# Editing a nanobody against a FAS1 domain-containing protein

Let's begin with the surface that the binder covered. Our target was a FAS1 domain-containing protein from Actinomycetes, and the starting nanobody lay across a patch of its helices, strands and loops, where hydrophobic side chains mingled with charged ones. Every structure and outcome here came from computing and comparing complexes, and nothing was measured.

The target: MAQDPVATAASNNPLLSTLVTAVKQAGLVDTLNSAQNITVFAPTNDAFAKIPKADLDALLADKAKLTKVLTYHVTPERLAPDALAGTHKTLEGGDLTVTGTTPDFTVNGNSKVLCGNVRTANATVYIVDTVLMPAS

The starting nanobody: QLQLVESGGGLVQAGGSMRLSCAASGTISDFLVGWHRQAPGKQRELVARIFIDLPMYDDSVKGRFTISRDNTKNTVYLQMNSLKVEDTAVYYCAAFGWLSPSETRAHEYWGQGTQVTVSS

This is the structural model for those sequences.
Amino acid sequence: MAQDPVATAASNNPLLSTLVTAVKQAGLVDTLNSAQNITVFAPTNDAFAKIPKADLDALLADKAKLTKVLTYHVTPERLAPDALAGTHKTLEGGDLTVTGTTPDFTVNGNSKVLCGNVRTANATVYIVDTVLMPAS
Amino acid sequence: QLQLVESGGGLVQAGGSMRLSCAASGTISDFLVGWHRQAPGKQRELVARIFIDLPMYDDSVKGRFTISRDNTKNTVYLQMNSLKVEDTAVYYCAAFGWLSPSETRAHEYWGQGTQVTVSS
Repeated sequence: MAQDPVATAASNNPLLSTLVTAVKQAGLVDTLNSAQNITVFAPTNDAFAKIPKADLDALLADKAKLTKVLTYHVTPERLAPDALAGTHKTLEGGDLTVTGTTPDFTVNGNSKVLCGNVRTANATVYIVDTVLMPAS
Repeated sequence: QLQLVESGGGLVQAGGSMRLSCAASGTISDFLVGWHRQAPGKQRELVARIFIDLPMYDDSVKGRFTISRDNTKNTVYLQMNSLKVEDTAVYYCAAFGWLSPSETRAHEYWGQGTQVTVSS
């Protein structure tokens, strides 16, 4: 069940392979796996595919920018669905705003939660259909 | 209840160095810990933060400031080098996390601040 830490668990999900590549490229695997009680908003491969290829390639080549984007997908708090709506602090430093009610949540008004409350050893995962971008 | 106490502030000449400390009354090893500053008449701004072993910096201080932690002392440090007059502010430590497994939500805890004054 939820025996693996989050980056390891994500590596076993074929819909999250681009996210896993990005996390490895930013050097965040150990940080995300060693954290306690975090929430991860995990974009699917289709979510990444919405980014124009030149922009995605540039993001993946820039470790500092990639780290900023990826840490924006992580909150230092384990959020169950009944606590998910509202404004939440991210590791990046900016806030996320989640609107809606179970089973229909939207993050920042443009990213829909496709599958939520996926438990791992150290994190709760919400799979989203659009990559979350921090303010510049 | 978690208490955070900042220390190490004071007066320093431009170009100098200073190290701030944020001592916690309990374990903060898995907290998101940050340094914020507020200059007179300005809004408080995040300067640096650390989560586990990942430091992150505002662009205005990158390359000059270094955040680090010593979990055996429950202390987070901000080493400030090449100080400028515009770094003059009250510096606050903030920590976000859980004190115990029985808490339903993480909380944010703030210190009282330490003054840093950089003279030209």

I'll number residues sequentially along each chain, without an antibody scheme. The binder's CDR2 loop covered target residues L28, T31, A35, I38 and L91, while CDR1 touched P76, K89 and L91. CDR3 rested on target N37 and P76 and formed salt bridges with E77 and K89. Each variant was built on, and compared with, the best design so far, which I'll call the parent sequence.

## 1. A106→H

With A106→H, the binder's predicted hold on the target loosened sharply. In CDR3, A106 had nestled against target E77 and made a backbone hydrogen bond to it. The variant could not be placed reliably, so we can only infer that a histidine ring was too bulky here. The edit was dropped.

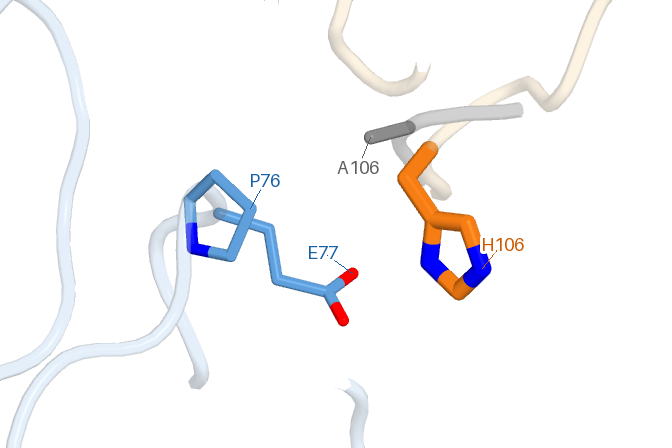
A106→H beside target P76 and E77, with the old side chain in gray, the new one in orange and target residues in blue. Each close-up shows one of several predicted models, with close polar atoms joined by dashes; the text follows the consensus of the predictions, so the two can differ.

## 2. R49→P and E108→R

The interface computed for R49→P with E108→R was far worse than that of the parent sequence. R49 in CDR2 had hydrogen-bonded to the backbone of target L91 and E92, and E108 in CDR3 had paired with target K89. No trustworthy binding arrangement emerged. Proline cannot donate those bonds, and arginine would put a positive charge beside a lysine, so either edit could have been responsible. Neither was kept.

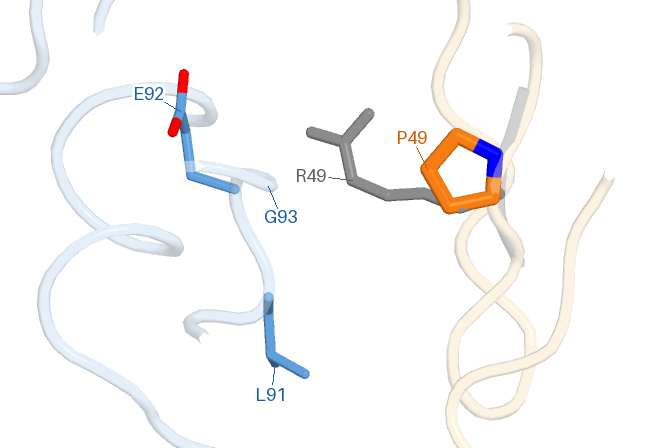
R49→P near target L91, E92 and G93, with the variant laid onto the parent's pose.

## 3. I52→R and D53→V

Introducing I52→R and D53→V was predicted to lower binding greatly. In CDR2, I52 had leaned on target A35, and D53 had hydrogen-bonded to target T31. The variant's position was uncertain. A charge facing alanine, or valine's lack of polar side-chain atoms, might have mattered, but the two effects could not be separated. The parent sequence stayed.

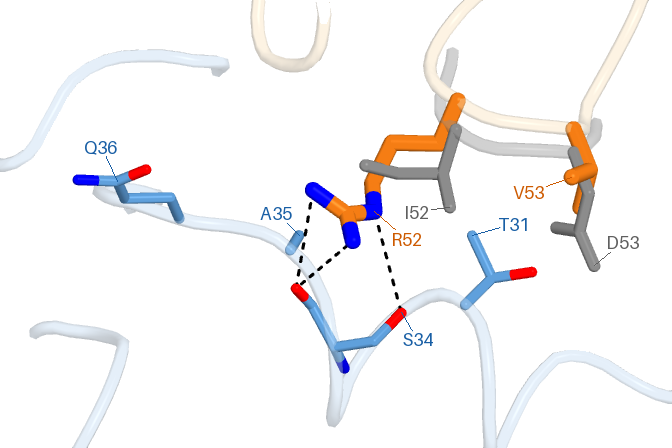
I52→R and D53→V beside target T31, S34, A35 and Q36.

## 4. W98→Y and T104→Y

Next came W98→Y and T104→Y, and the result was a far tighter predicted binder than the parent sequence. Both edits lay in CDR3. W98 had rested against target N37, P76 and E77. Y98 instead met N37, E77 and R78, and hydrogen-bonded to the R78 backbone. Y104 just grazed target R78, where T104 had made no lasting contact.

The rest of the loop traded partners too. Binder P101 and E103 gained backbone hydrogen bonds to target R78, while R105 lost its salt bridge to target E77, and A106 its hydrogen bond and close packing there. The new bonds plausibly outweighed those losses, though neither edit can take the credit alone. Both were carried forward.

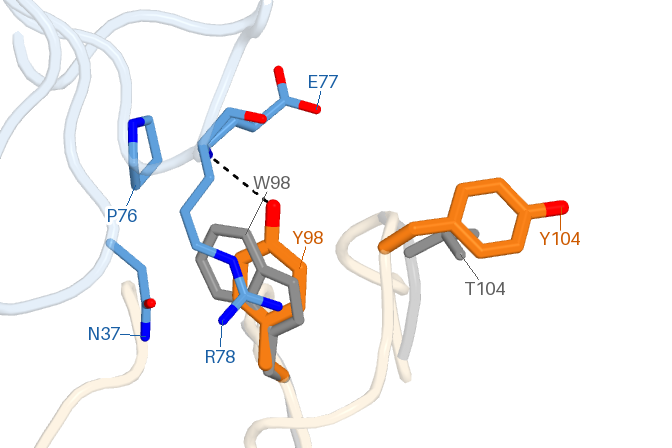
W98→Y and T104→Y with target N37, P76, E77 and R78.

## 5. F51→M and I52→S

With F51→M and I52→S in place, the target was expected to be engaged far less well. F51 in CDR2 had sat against target A35, I38 and L91, with binder I52 also on A35. No dependable complex was found. Trading a rigid ring for a flexible chain, and a hydrophobic neighbour for a small polar one, probably weakened this cluster. Both edits were discarded.

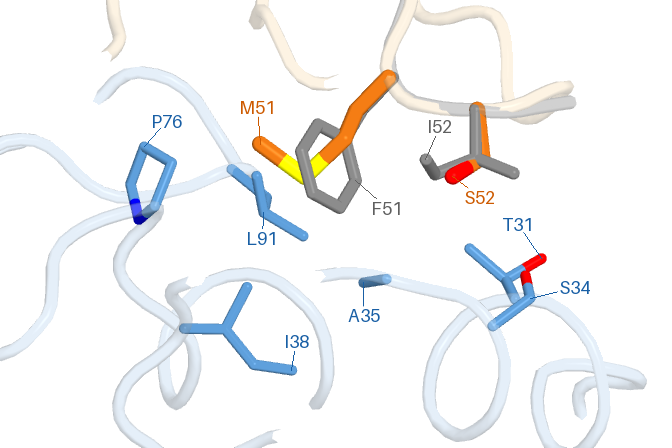
F51→M and I52→S, overlaid on the parent's pose, near target A35, I38 and L91.

## 6. A106→G

The modelled complex with the A106→G variant held together far less tightly than the parent's. By now, this CDR3 alanine only brushed target P76 and E77, and the variant had no reliable placement, so contacts don't explain the size of the loss. Perhaps glycine made the loop too flexible. Alanine stayed.

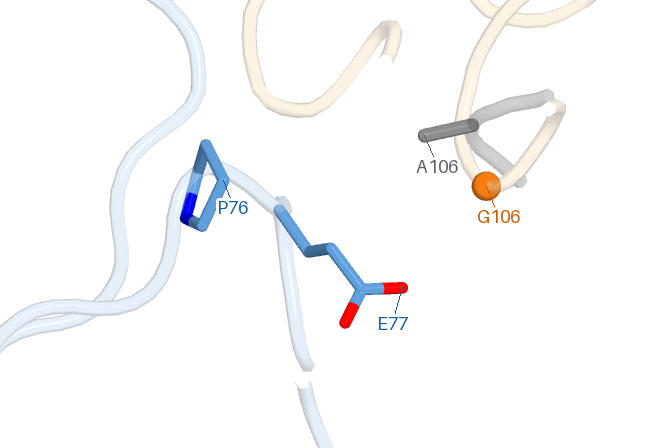
A106→G, overlaid on the parent's pose, beside target P76 and E77.

## 7. D53→N

With D53→N, the binder's predicted hold tightened greatly. D53 in CDR2 had hydrogen-bonded to target T31, yet N53 made no persistent contact at all. The gains appeared over in CDR3, where Y104 hydrogen-bonded to target D82 and settled against A83, and binder R105 recovered its salt bridge with target E77.

This edit came alone, so the credit belonged to it, but its own contacts don't tell us why. Removing a negative charge may have eased the binder's approach. N53 joined Y98 and Y104 in the parent sequence.

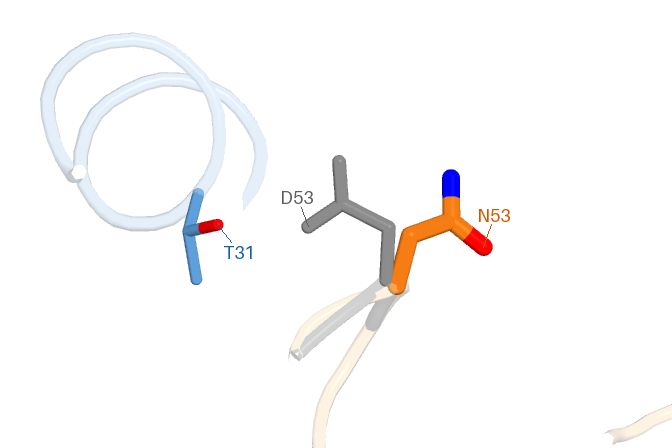
D53→N beside target T31.

## 8. Y98→F

For Y98→F, the computed interface was much poorer than that of the parent sequence. Y98 had contacted target N37, E77 and R78, with a hydrogen bond to the R78 backbone. F98 kept only E77, and further along CDR3, Y104 lost its bond to target D82. The two side chains differ by just a hydroxyl, which suggests that this group helped anchor the loop. Tyrosine was retained.

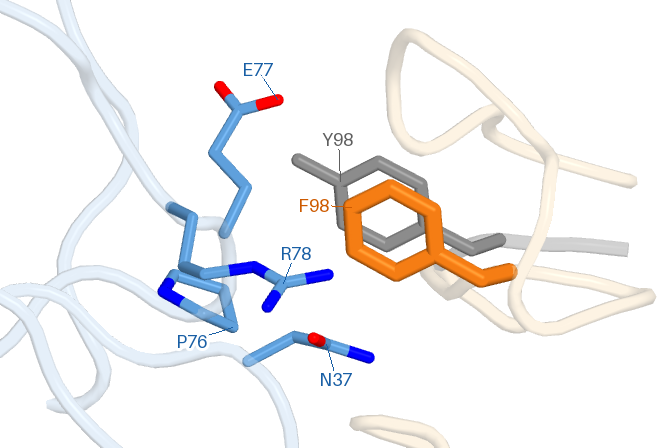
Y98→F with target N37, P76, E77 and R78.

## 9. F96→L and Y104→T

Introducing F96→L and Y104→T was expected to lower binding. In CDR3, F96 had spanned target P76, E77 and K89, whereas the smaller leucine no longer reached E77. Y104 had bonded to target D82 and lain against A83, whereas threonine merely skimmed R78. Shorter reach at either position could explain the decline, and neither edit went forward.

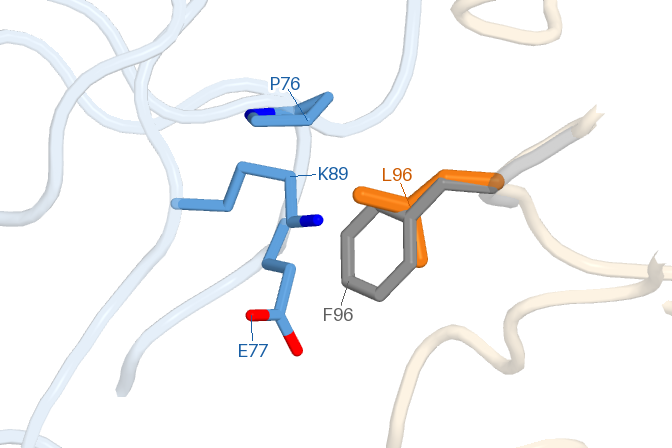
F96→L beside target P76, E77 and K89.

## 10. E108→D

Then came E108→D, which gave about as tight a predicted binder as the parent sequence. Both glutamate and aspartate formed the salt bridge from CDR3 to target K89, so the charge apparently mattered more than the length of the side chain. With no clear advantage to the edit, E108 stayed.

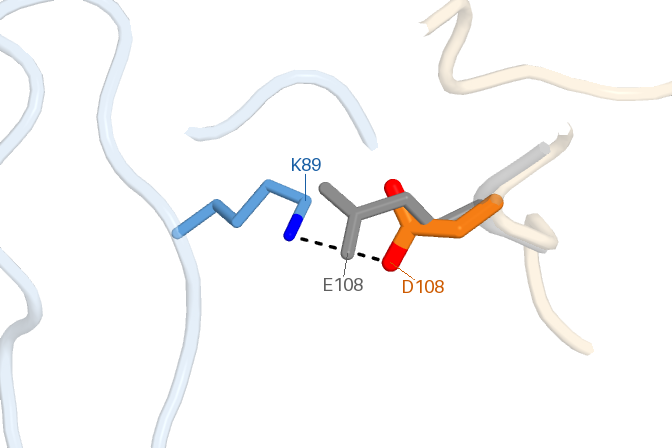
E108→D beside target K89.

## 11. L54→F and F96→E

With L54→F and F96→E in place, modelled engagement of the target was far worse. L54 in CDR2 had fitted against the target's helical residues L28 and T31, and F96 in CDR3 against P76, E77 and K89. The variant found no convincing position. Phenylalanine may have crowded the helix, or glutamate may have been repelled by target E77. Both edits were set aside.

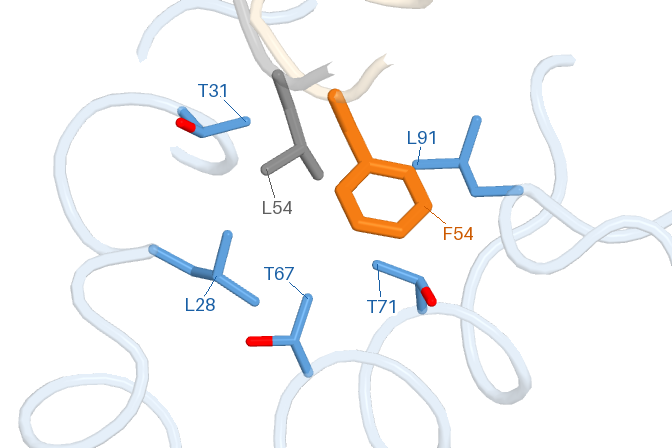
L54→F among target L28, T31, T67, T71 and L91.

## 12. F51→T

The complex with the F51→T variant was predicted to be far looser than the parent's. This time the CDR2 ring changed alone. The new contacts could not be established, but a small, polar threonine presumably could not cover target A35, I38 and L91 as phenylalanine had. F51 remained.

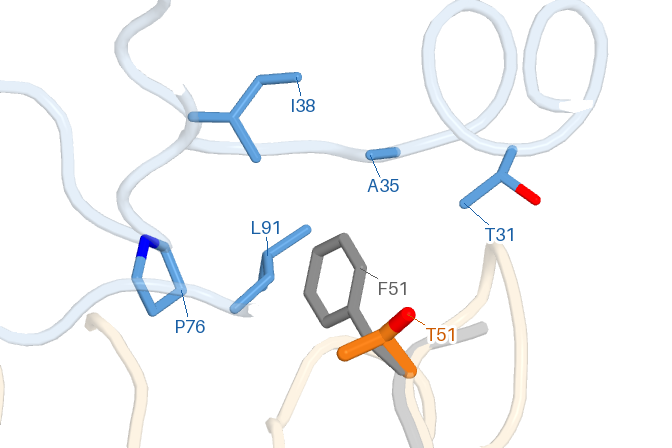
F51→T, overlaid on the parent's pose, near target A35, I38 and L91.

## 13. L54→I and F96→L

With L54→I and F96→L, the binder's computed grip slackened greatly. I54 kept leucine's contacts with target L28 and T31 and added T71, but L96 lost target E77 and scarcely reached P76 and K89. Elsewhere in CDR2, R49 exchanged its bonds to the backbone of target L91 and E92 for bonding to T90, and binder M56 came away from L91. Even these conservative edits seemed to shift how the binder sat, though their shares of the loss were unknown. Neither was kept.

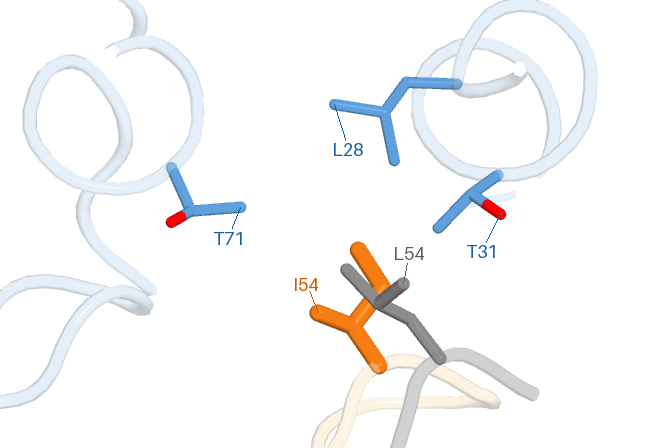
L54→I beside target L28, T31 and T71.

## 14. F51→R

The predicted interface for F51→R fell far below that of the parent sequence. Phenylalanine had given CDR2 a nonpolar face for target A35, I38 and L91. The variant could not be positioned with confidence, plausibly because burying a charge among those side chains is costly. The parent sequence stood.

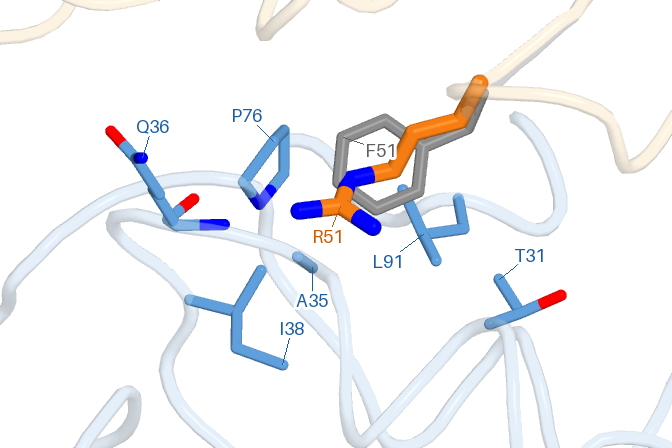
F51→R, overlaid on the parent's pose, near target A35, Q36, I38 and L91.

## 15. Y98→R

Introducing Y98→R was predicted to reduce binding. Where tyrosine had lain against target N37, E77 and R78 and bonded to the R78 backbone, arginine made only glancing contact with N37 and E77. Binder P101 and E103 also lost their backbone bonds to target R78. A flexible, positive side chain near another arginine probably supported CDR3 less well. The edit was dropped.

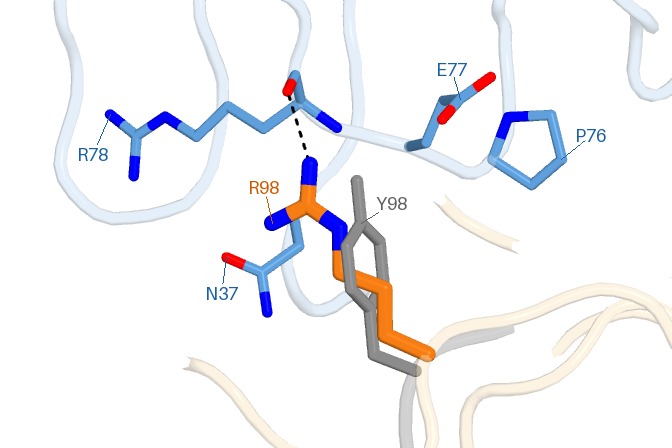
Y98→R with target N37, P76, E77 and R78.

## What this target wanted

The best design overall was variant 7, which carried D53→N, W98→Y and T104→Y. Its interface was modelled with confidence, and it was predicted to bind far better than the starting nanobody.

Its sequence: QLQLVESGGGLVQAGGSMRLSCAASGTISDFLVGWHRQAPGKQRELVARIFINLPMYDDSVKGRFTISRDNTKNTVYLQMNSLKVEDTAVYYCAAFGYLSPSEYRAHEYWGQGTQVTVSS

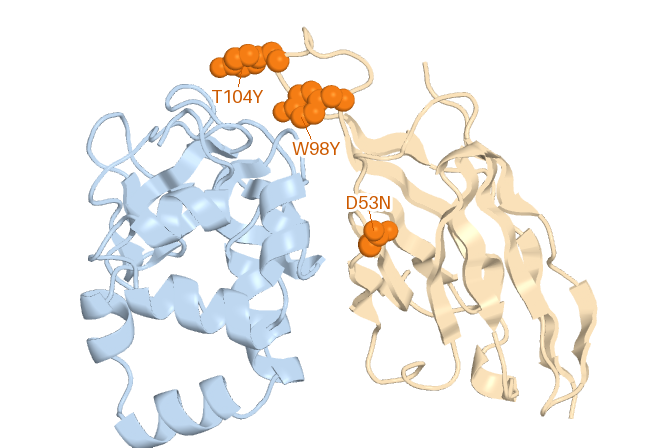
The whole final complex, with the target in pale blue, the binder in pale orange and side chains that differ from the start as orange spheres.

So what should we take away? In CDR2, the predictions favored an aromatic F51 over target A35, I38 and L91, and neutral asparagine over aspartate at position 53. The best design also kept hydrophobic I52 and L54, and R49 for bonding to the target backbone, although these were edited only in pairs. Binder L32 and M56 helped cover target L91 but were never varied.

In CDR3, the predictions favored tyrosine at 98, bonded to the backbone of target R78, and alanine at 106. Either acid served at 108, opposite target K89. Evidence from paired edits also supported an aromatic ring at 96, across target P76, E77 and K89, and tyrosine at 104, reaching D82 and A83.

The changes to avoid in the binder, by these predictions, were a small polar or positive residue at 51, phenylalanine or arginine at 98, and histidine or glycine at 106.